The starting design was an antibody Fv modelled against a MoaF-like domain-containing protein from Alphaproteobacteria. All structures and outcomes described here were predicted by a model, and none was measured.

Target: MSTETSFPFAGRTFEVDYGDLVATNAYAADKNSLTYEITGGPPKGATATVAFEWKELDGGNFVISWQEADGSTVVHVDNFEKGLSLSFFTTPKSDFYRLSGTLRALAVRK

Starting design: VH: QVQLVQSGAEVKKPGSSVKVSCKASGGNFDDGFFHWVRQAPGQGLEWIGRIRPSLGTTNYNQKFKGRATITADKSTSTAYMELSSLRSEDTAVYYCARKNDGDDYNVEYWGQGTLVTVSS VL: QIQLTQSPSSLSASVGDRVTITCSASSSVLFLYWYQQKPGKAPKAWIYYGDNLGSGVPSRFSGSGSGTDYTLTISSLQPEDFATYYCQQGGNNTRTFGGGTKVEIK

The two are predicted to dock like this:
């Protein structure tokens, strides 16, 4: 019986801080999905759950990608040990955003 | 309600350094970040850098990297900006500004400004 | 990194005029702010996230735009609107201000 490599940060929650946009990413424990919540910037309090794909690169960098319900595409390059995050996303109207910032683990939420 | 009070005006010679303070009262010092912004006479606003006191992390405008040092002292609830190798074009009003993590997005607090004059 | 270009750099207008100020970014900006600054005073956050008015900001002010092109509009200019207006963005852990637009009342 073969097993797939699990996402190493499954079941954990992280804050990403890109300056004027701040969010939490809560990774599901049992599947490759995450739920994010915007905690800084509009719309504050907005949430979404997305299915993601991931690939580990050298140096502890993870490429994590997904598509939003509206068709937007999102790619992160995250280094969980160094606390660094890049986010690249393109809207359905072809607006393209490049964000860089920090990433930190959060305590288990209530 | 956060209030920011900055140190007084300073006159400096070229080549020296200045350290401006920004004392915060009210709110939680660790719950947000401070920005430093300057404005030369008759000119626009220029961002210098920021600090997040809870993590001690800083980001700087590349123009000032190597000359500006931003620090925070939790025990006195004070943020600092030090600018070295001063030149006459560094004459400006220096502002600190603060945004708390938990506040509404339209809430931003500004200090009264500190005039730094660099003259020979 | 991201350059913000405001236009015009200054303008004079009469009370009651519609005034439009533009801010153009060198690449897409997620959130755009506007500040109002009166002579001798610290700037005040005026419009945040492109189109949300700050507390106490009169409804004659509005913001619009997305991506690279943003506009601040005063629908009917009042004498108290004499000020310099700055756009600002905060992506990539840095902040950039536009050059400012000085609004003078005739």
């Amino acid at each position: 019986m073969s097993t797939e490599t699990s996402f190493p940060f499954a079941g954990r929650t992280f804050e990403v801080d890109y300056g004027d946009l701040v969010a939490t990413n809560a990774y599901a424990a049992d599947k490759n999905s995450l739920t994010y919540e915007i905690t800084g910037g509009p719309p504050k309090g907005a949430t979404a759950t997305v299915a993601f794909e991931w690939k580990e690169l050298d140096g502890g960098n993870f490429v994590i990608s997904w598509q939003e319900a509206d068709g937007s595409t999102v790619v992160h390059v995250d280094n969980f040990e160094k606390g660094l995050s890049l986010s690249f996303f393109t809207t359905p109207k072809s607006d393209f955003y490049r964000l860089s910032g920090t990433l930190r683990a959060l305590a288990v939420r209530k | 309600q956060v209030q920011l009070v900055q140190s007084g005006a300073e006159v400096k010679k070229p080549g020296s350094s200045v350290k401006v303070s920004c004392k915060a009262s009210g709110g939680n010092f660790d719950d947000g970040f401070f920005h430093w912004v300057r404005q030369a006479p008759g000119q626009g606003l220029e961002w210098i850098g920021r600090i997040r006191p809870s993590l001690g992390t800083t980001n700087y405008n590349q123009k000032f990297k190597g000359r500006a040092t931003i620090t925070a002292d939790k025990s006195t609830s004070t943020a600092y900006m030090e600018l070295s190798s001063l030149r006459s074009e560094d004459t400006a009003v220096y502002y600190c500004a603060r945004k708390n993590d938990g506040d509404d997005y339209n809430v931003e607090y500004w200090g009264q400004g500190t005039l730094v004059t660099v003259s020979s | 990194q991201i350059q913000l270009t405001q236009s015009p750099s200054s303008l004079s207008a009469s009370v009651g005029d519609r005034v439009t100020i533009t801010c153009s970014a060198s690449s897409s900006v997620l959130f755009l702010y506007w500040y109002q600054q009166k002579p001798g005073k610290a700037p005040k956050a005026w419009i945040y996230y492109g189109d949300n008015l700050g507390s106490g900001v009169p409804s004659r002010f509005s913001g619009s735009g997305s991506g690279t092109d943003y506009t601040l509009t005063i629908s009917s200019l009042q004498p108290e609107d004499f000020a310099t207006y700055y756009c600002q963005q905060g992506g990539n852990n840095t902040r950039t201000f536009g050059g400012g637009t000085k609004v003078e009342i005739k």

Binder residues are marked heavy or light, and unmarked residues belong to the target. Numbering runs sequentially along each chain rather than following an antibody scheme.

The Fv sat across several target strands and the neighbouring loops around D20 and P42. In CDR-L1, light L30 rested on a hydrophobic patch of L21, F89 and Y97. In CDR-L3, light N92 and light N93 hydrogen-bonded to the backbone around S100, while light R95 formed a salt bridge with D20. Heavy R52 paired with D17, and heavy Y105 lay along the P42 loop.

## Mutant 1: heavy G102D + light L30I

Heavy G102, in CDR-H3, had grazed K44, and light L30 had covered the hydrophobic patch. Predicted binding was essentially unchanged, so the parent stayed. The aspartate still only brushed K44, while the isoleucine traded L21 for L99, suggesting some latitude in how the patch was covered.

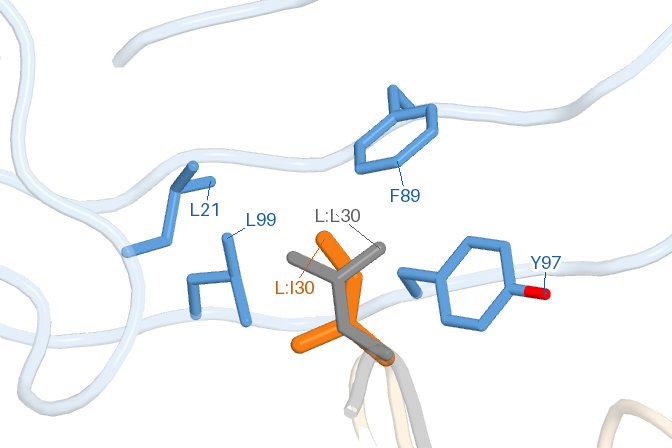
Light L30I beside L21, F89, Y97 and L99, with the old side chain gray, the new one orange and target residues blue. These views use one predicted model apiece and draw its polar contacts as dashes; the text follows the consensus of the predictions, so the two can differ.

## Mutant 2: light L30F

The same leucine, seated on L21, F89 and Y97, became phenylalanine. This was predicted to be deleterious and was dropped. The model could not place the ring reliably, so the contacts offered no explanation.

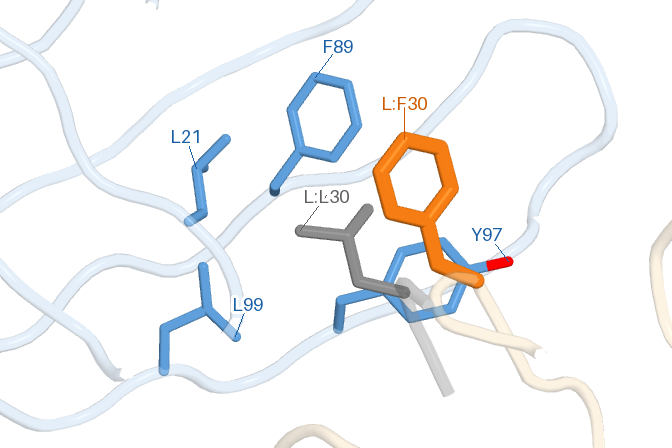
Light L30F with target L21, F89, Y97 and L99.

## Mutant 3: heavy L55Q + light F31L

Heavy L55, in CDR-H2, had leaned on R104, and light F31 on D20, L21, G41 and P42. The pair was predicted to be neutral and was not kept. The glutamine found no stable partner, and the smaller leucine retained only D20 and P42. New CDR-L3 hydrogen bonds to D20 and the Y18 backbone may have offset the lost packing.

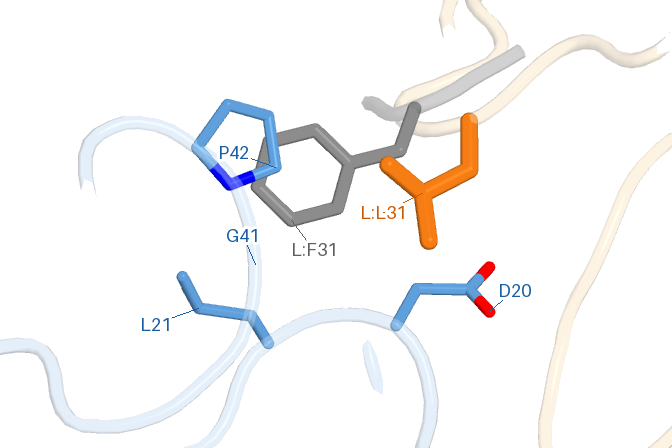
Light F31L with target D20, L21, G41 and P42.

## Mutant 4: heavy R50K

Heavy R50, in CDR-H2, had only just reached D17 and G19. Lysine left predicted binding about the same, and the parent stood. It kept the positive charge but made no lasting contact; the arginine had probably contributed little in this parent.

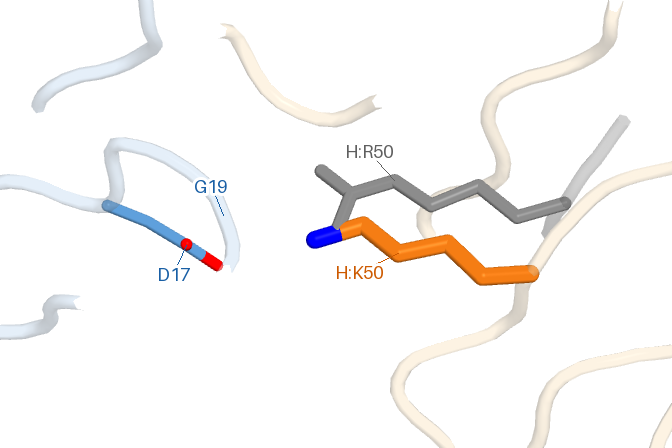
Heavy R50K with target D17 and G19.

## Mutant 5: heavy Y105N + light N93Q

Heavy Y105 had covered G40, G41, P42 and K44 and hydrogen-bonded to the G41 backbone. Light N93 had bonded to the S100 backbone. Together the changes were predicted to boost binding greatly, and this mutant became the parent.

Heavy N105 let go of the target. Light Q93, however, lay against D17 and G101, hydrogen-bonded to T102 and to both the side chain and backbone of D17, and paired its own backbone with that of Y18. Glutamine's extra methylene plausibly brought its amide within reach of new partners, although this mutant alone could not separate the changes.

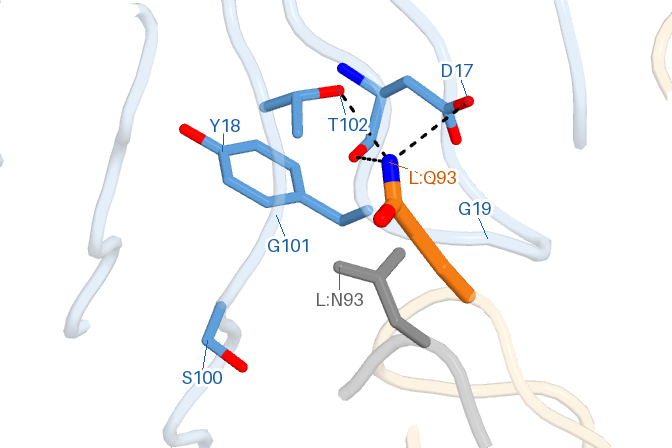
Light N93Q with target D17, Y18, S100, G101 and T102.

## Mutant 6: heavy R50Y + light Y33R

In the new parent, heavy R50 had formed a salt bridge with D17, and light Y33, in CDR-L1, had rested against D20. By the model, the mutant was far less likely to bind, and it was discarded. Light R33 gained a salt bridge to D20, but heavy Y50 disengaged and light Q93 lost a hydrogen bond to D17. Disruption around D17 may have mattered, even with heavy R52 stepping in, but either change could have been responsible.

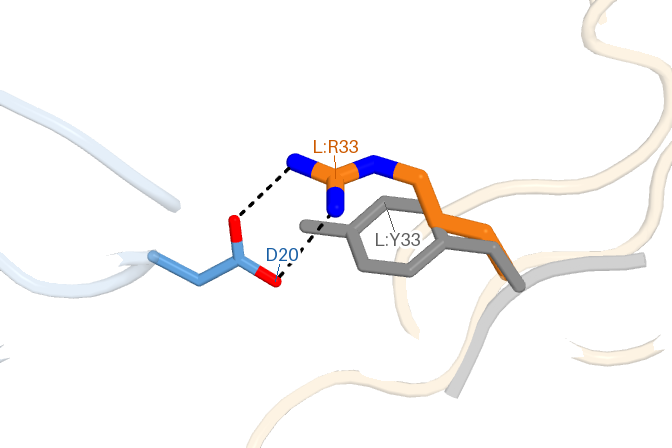
Light Y33R with target D20.

## Mutant 7: light Y33D

Here the tyrosine against D20 was replaced on its own. Predicted binding was sharply reduced, and the parent was retained. The aspartate held no contact and the Fv shifted, with heavy R50 switching from D17 to D20. Lost packing and repulsion from the acidic D20 were likely causes.

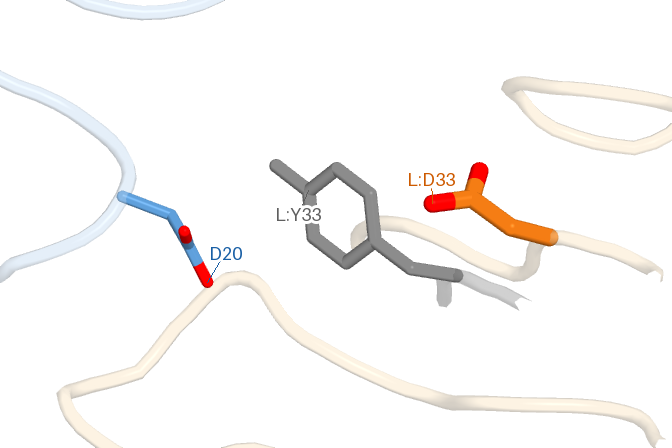
Light Y33D with target D20.

## Mutant 8: heavy N105Y

Heavy N105, which had no consistent contact, reverted to tyrosine. The change was predicted to be neutral, so asparagine remained. The restored ring merely skimmed G41 and K44. Since either residue served here, the gain in mutant 5 could be assigned to light N93Q.

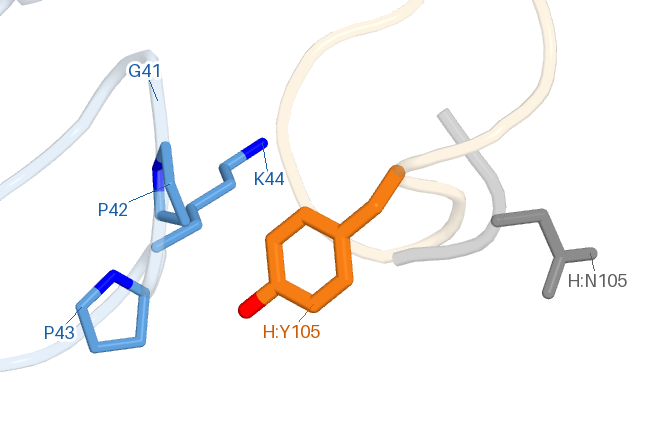
Heavy N105Y with target G41, P42, P43 and K44.

## Mutant 9: light Q89R

Light Q89, in CDR-L3, had made only glancing contact with D20. Arginine was predicted to diminish binding and was not adopted. It formed no salt bridge, and neighbouring light G90 lost its backbone hydrogen bond with D20, perhaps because the larger side chain disturbed the loop.

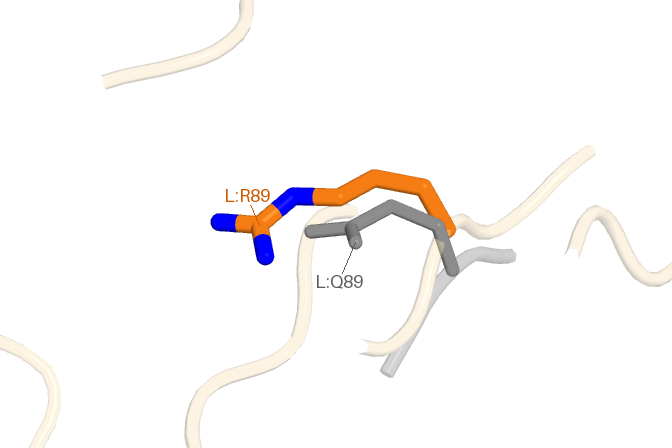
Light Q89R, with no target residue near enough to be drawn.

## Mutant 10: heavy D101L

Heavy D101, in CDR-H3, had scarcely reached K44. With leucine there, predicted binding was improved, and the change was carried forward. Heavy L101 settled on V22, and heavy N105 came to rest on G41. Exchanging a largely idle charge for a hydrophobic contact probably accounted for the gain.

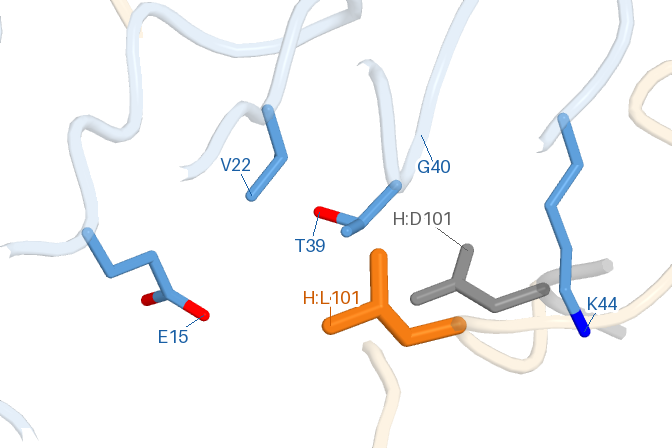
Heavy D101L with target E15, V22, T39, G40 and K44.

## Mutant 11: heavy L55G + light N92L

Heavy L55 had lain against R104, while light N92 had hydrogen-bonded to the backbones of Y18 and S100. The combination was predicted to be strongly deleterious and was rejected. Both new residues made only marginal contact, and light G90 and light Q93 lost backbone hydrogen bonds too. Mutant 3 had tolerated losing the heavy L55 contact, so damage to the CDR-L3 network seemed the likelier cause.

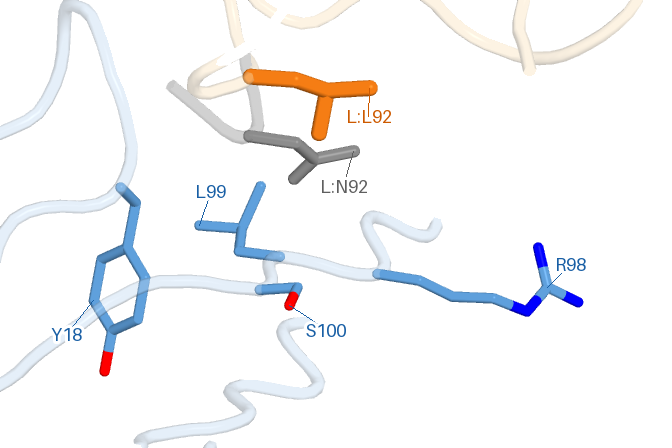
Light N92L with target Y18, R98, L99 and S100.

## Mutant 12: heavy G102R + light S28D

The backbone of heavy G102 had hydrogen-bonded to K44. Light S28, in CDR-L1, had bonded to the F96 backbone and touched Y97. The model rated this mutant much less likely to bind, leaving the parent in place. In a shifted pose, heavy R102 paired with E15 but approached R104, while light D28 paired with K93 but pressed against D95. Each new salt bridge thus came with a like charge nearby, which may have outweighed its benefit.

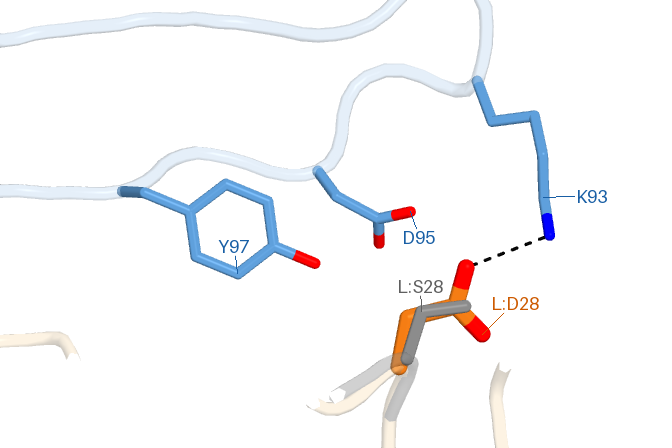
Light S28D with target K93, D95 and Y97, the old binder laid onto the new pose.

## Mutant 13: heavy L101H + light G91V

Heavy L101 had sat on V22, and light G91, in CDR-L3, had brushed Y18 and D20. Predicted binding was reduced, and neither change was kept. The histidine lay on T39 and G40 instead of V22, while the valine reached L99. Leaving V22 may have cost more than the valine added, though the effects were not separated.

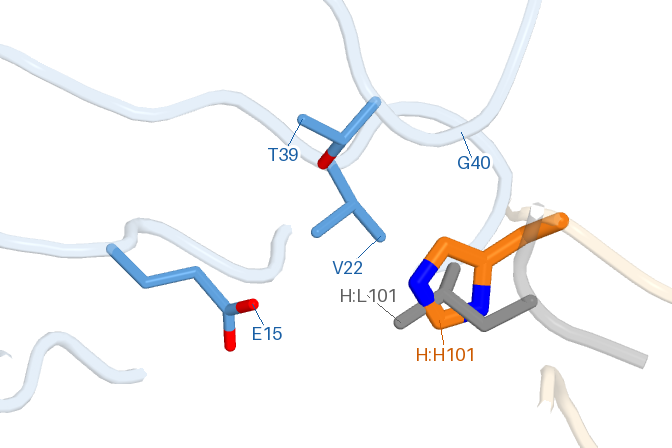
Heavy L101H with target E15, V22, T39 and G40.

## Mutant 14: light L30Y + light G91Q

In the parent, light L30 had touched L21 and Y97, and light G91 had stayed at the fringe of Y18 and D20. This pair was predicted to be beneficial and gave the new parent.

The tyrosine spanned L21, F89 and Y97, while the glutamine lay against L99 and hydrogen-bonded to the R98 backbone. Fuller coverage of the patch and an added bond to the strand could each have helped. Given the loss with phenylalanine in mutant 2, an aromatic ring alone was an unlikely explanation.

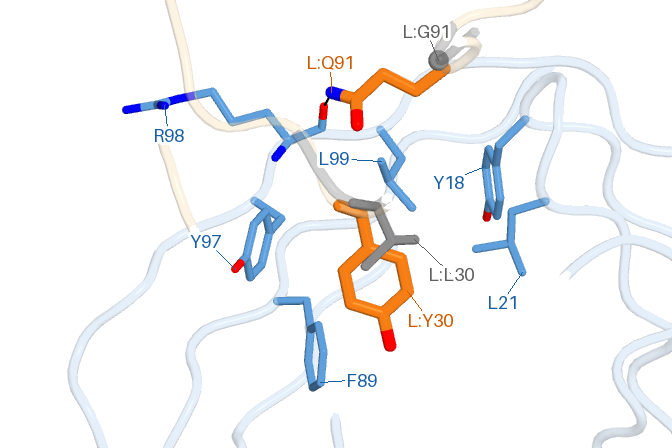
Light L30Y + light G91Q with target L21, F89, Y97, R98 and L99.

## Mutant 15: heavy R50H + light N92T

Heavy R50 had paired with D17, and light N92 had linked the Y18 and S100 backbones. The changes were predicted to diminish binding and were set aside. Neither new residue engaged the target, although heavy R52 took over D17. Histidine is shorter than arginine and mostly uncharged, and threonine lacks asparagine's amide, so both plausibly contributed.

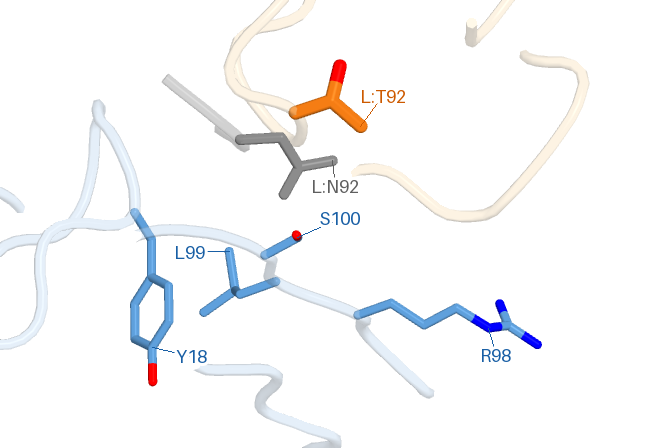
Light N92T with target Y18, R98, L99 and S100.

## Mutant 16: light Q93Y

Light Q93 had hydrogen-bonded to T102 and the D17 and Y18 backbones while lying against G101. Tyrosine made the Fv less likely to bind, by the model, so glutamine stayed. The tyrosine still bonded to D17 and T102 and also reached G19, but the backbone pairing with Y18 disappeared. That loss may have mattered; otherwise the contacts did not explain the decline.

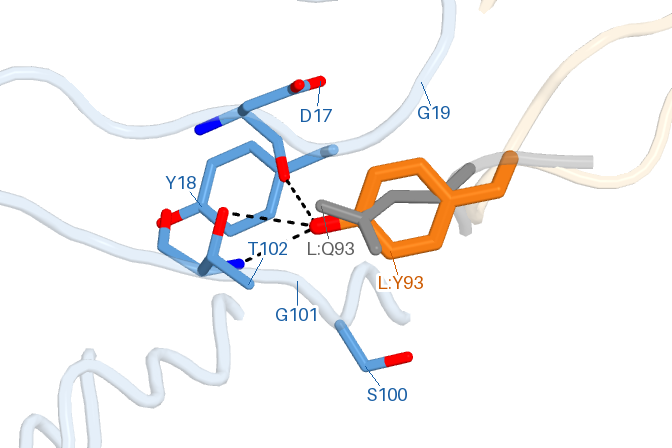
Light Q93Y with target D17, Y18, G19, G101 and T102.

## Mutant 17: heavy D104E + light Y49G

Heavy D104, in CDR-H3, had lacked a stable partner. Light Y49, in CDR-L2, had covered G41, P42 and P43 and bonded to the G41 backbone. Predicted binding was roughly unchanged, and the parent was kept. The glutamate grazed K44, and the glycine hardly reached P42. Heavy N106 came into contact with P42, possibly compensating for the missing ring.

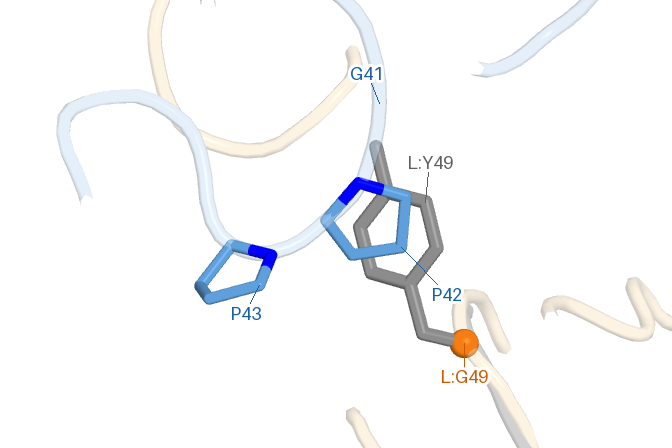
Light Y49G with target G41, P42 and P43.

## The final design and what the target favors

The best design was mutant 14, which carried heavy D101L + Y105N and light L30Y + G91Q + N93Q. Its interface was modelled with confidence, and its predicted binding was greatly improved over the start.

Final design: VH: QVQLVQSGAEVKKPGSSVKVSCKASGGNFDDGFFHWVRQAPGQGLEWIGRIRPSLGTTNYNQKFKGRATITADKSTSTAYMELSSLRSEDTAVYYCARKNLGDDNNVEYWGQGTLVTVSS VL: QIQLTQSPSSLSASVGDRVTITCSASSSVYFLYWYQQKPGKAPKAWIYYGDNLGSGVPSRFSGSGSGTDYTLTISSLQPEDFATYYCQQGQNQTRTFGGGTKVEIK

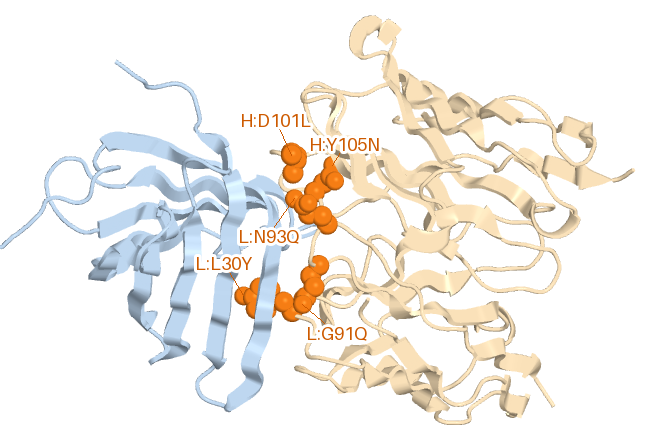
The final complex, with the target pale blue, the binder pale orange and side chains that differ from the start as orange spheres.

Above all, the predictions favored amide side chains in CDR-L3 that could hydrogen-bond to the target's backbone. Light Q93, beside D17, Y18 and T102, had the clearest support. Light N92 at S100 and light Q91 at R98 fitted the pattern, though both were tested only in paired changes. Around this polar core, the model preferred hydrophobic heavy L101 on V22 and aromatic light Y33 against D20. The favored interface also placed light Y30 over L21, F89 and Y97, and matched D17 and D20 with heavy R50 and light R95.

Contacts with the P42 loop from heavy 105 and light 49 appeared dispensable. The predictions argued against an acid at light 33, phenylalanine at light 30 and, less certainly, new charges near like charges on the target. They also disfavored changes such as light Q89R and light Q93Y, which cost CDR-L3 part of its backbone pairing with the Y18 to D20 loop.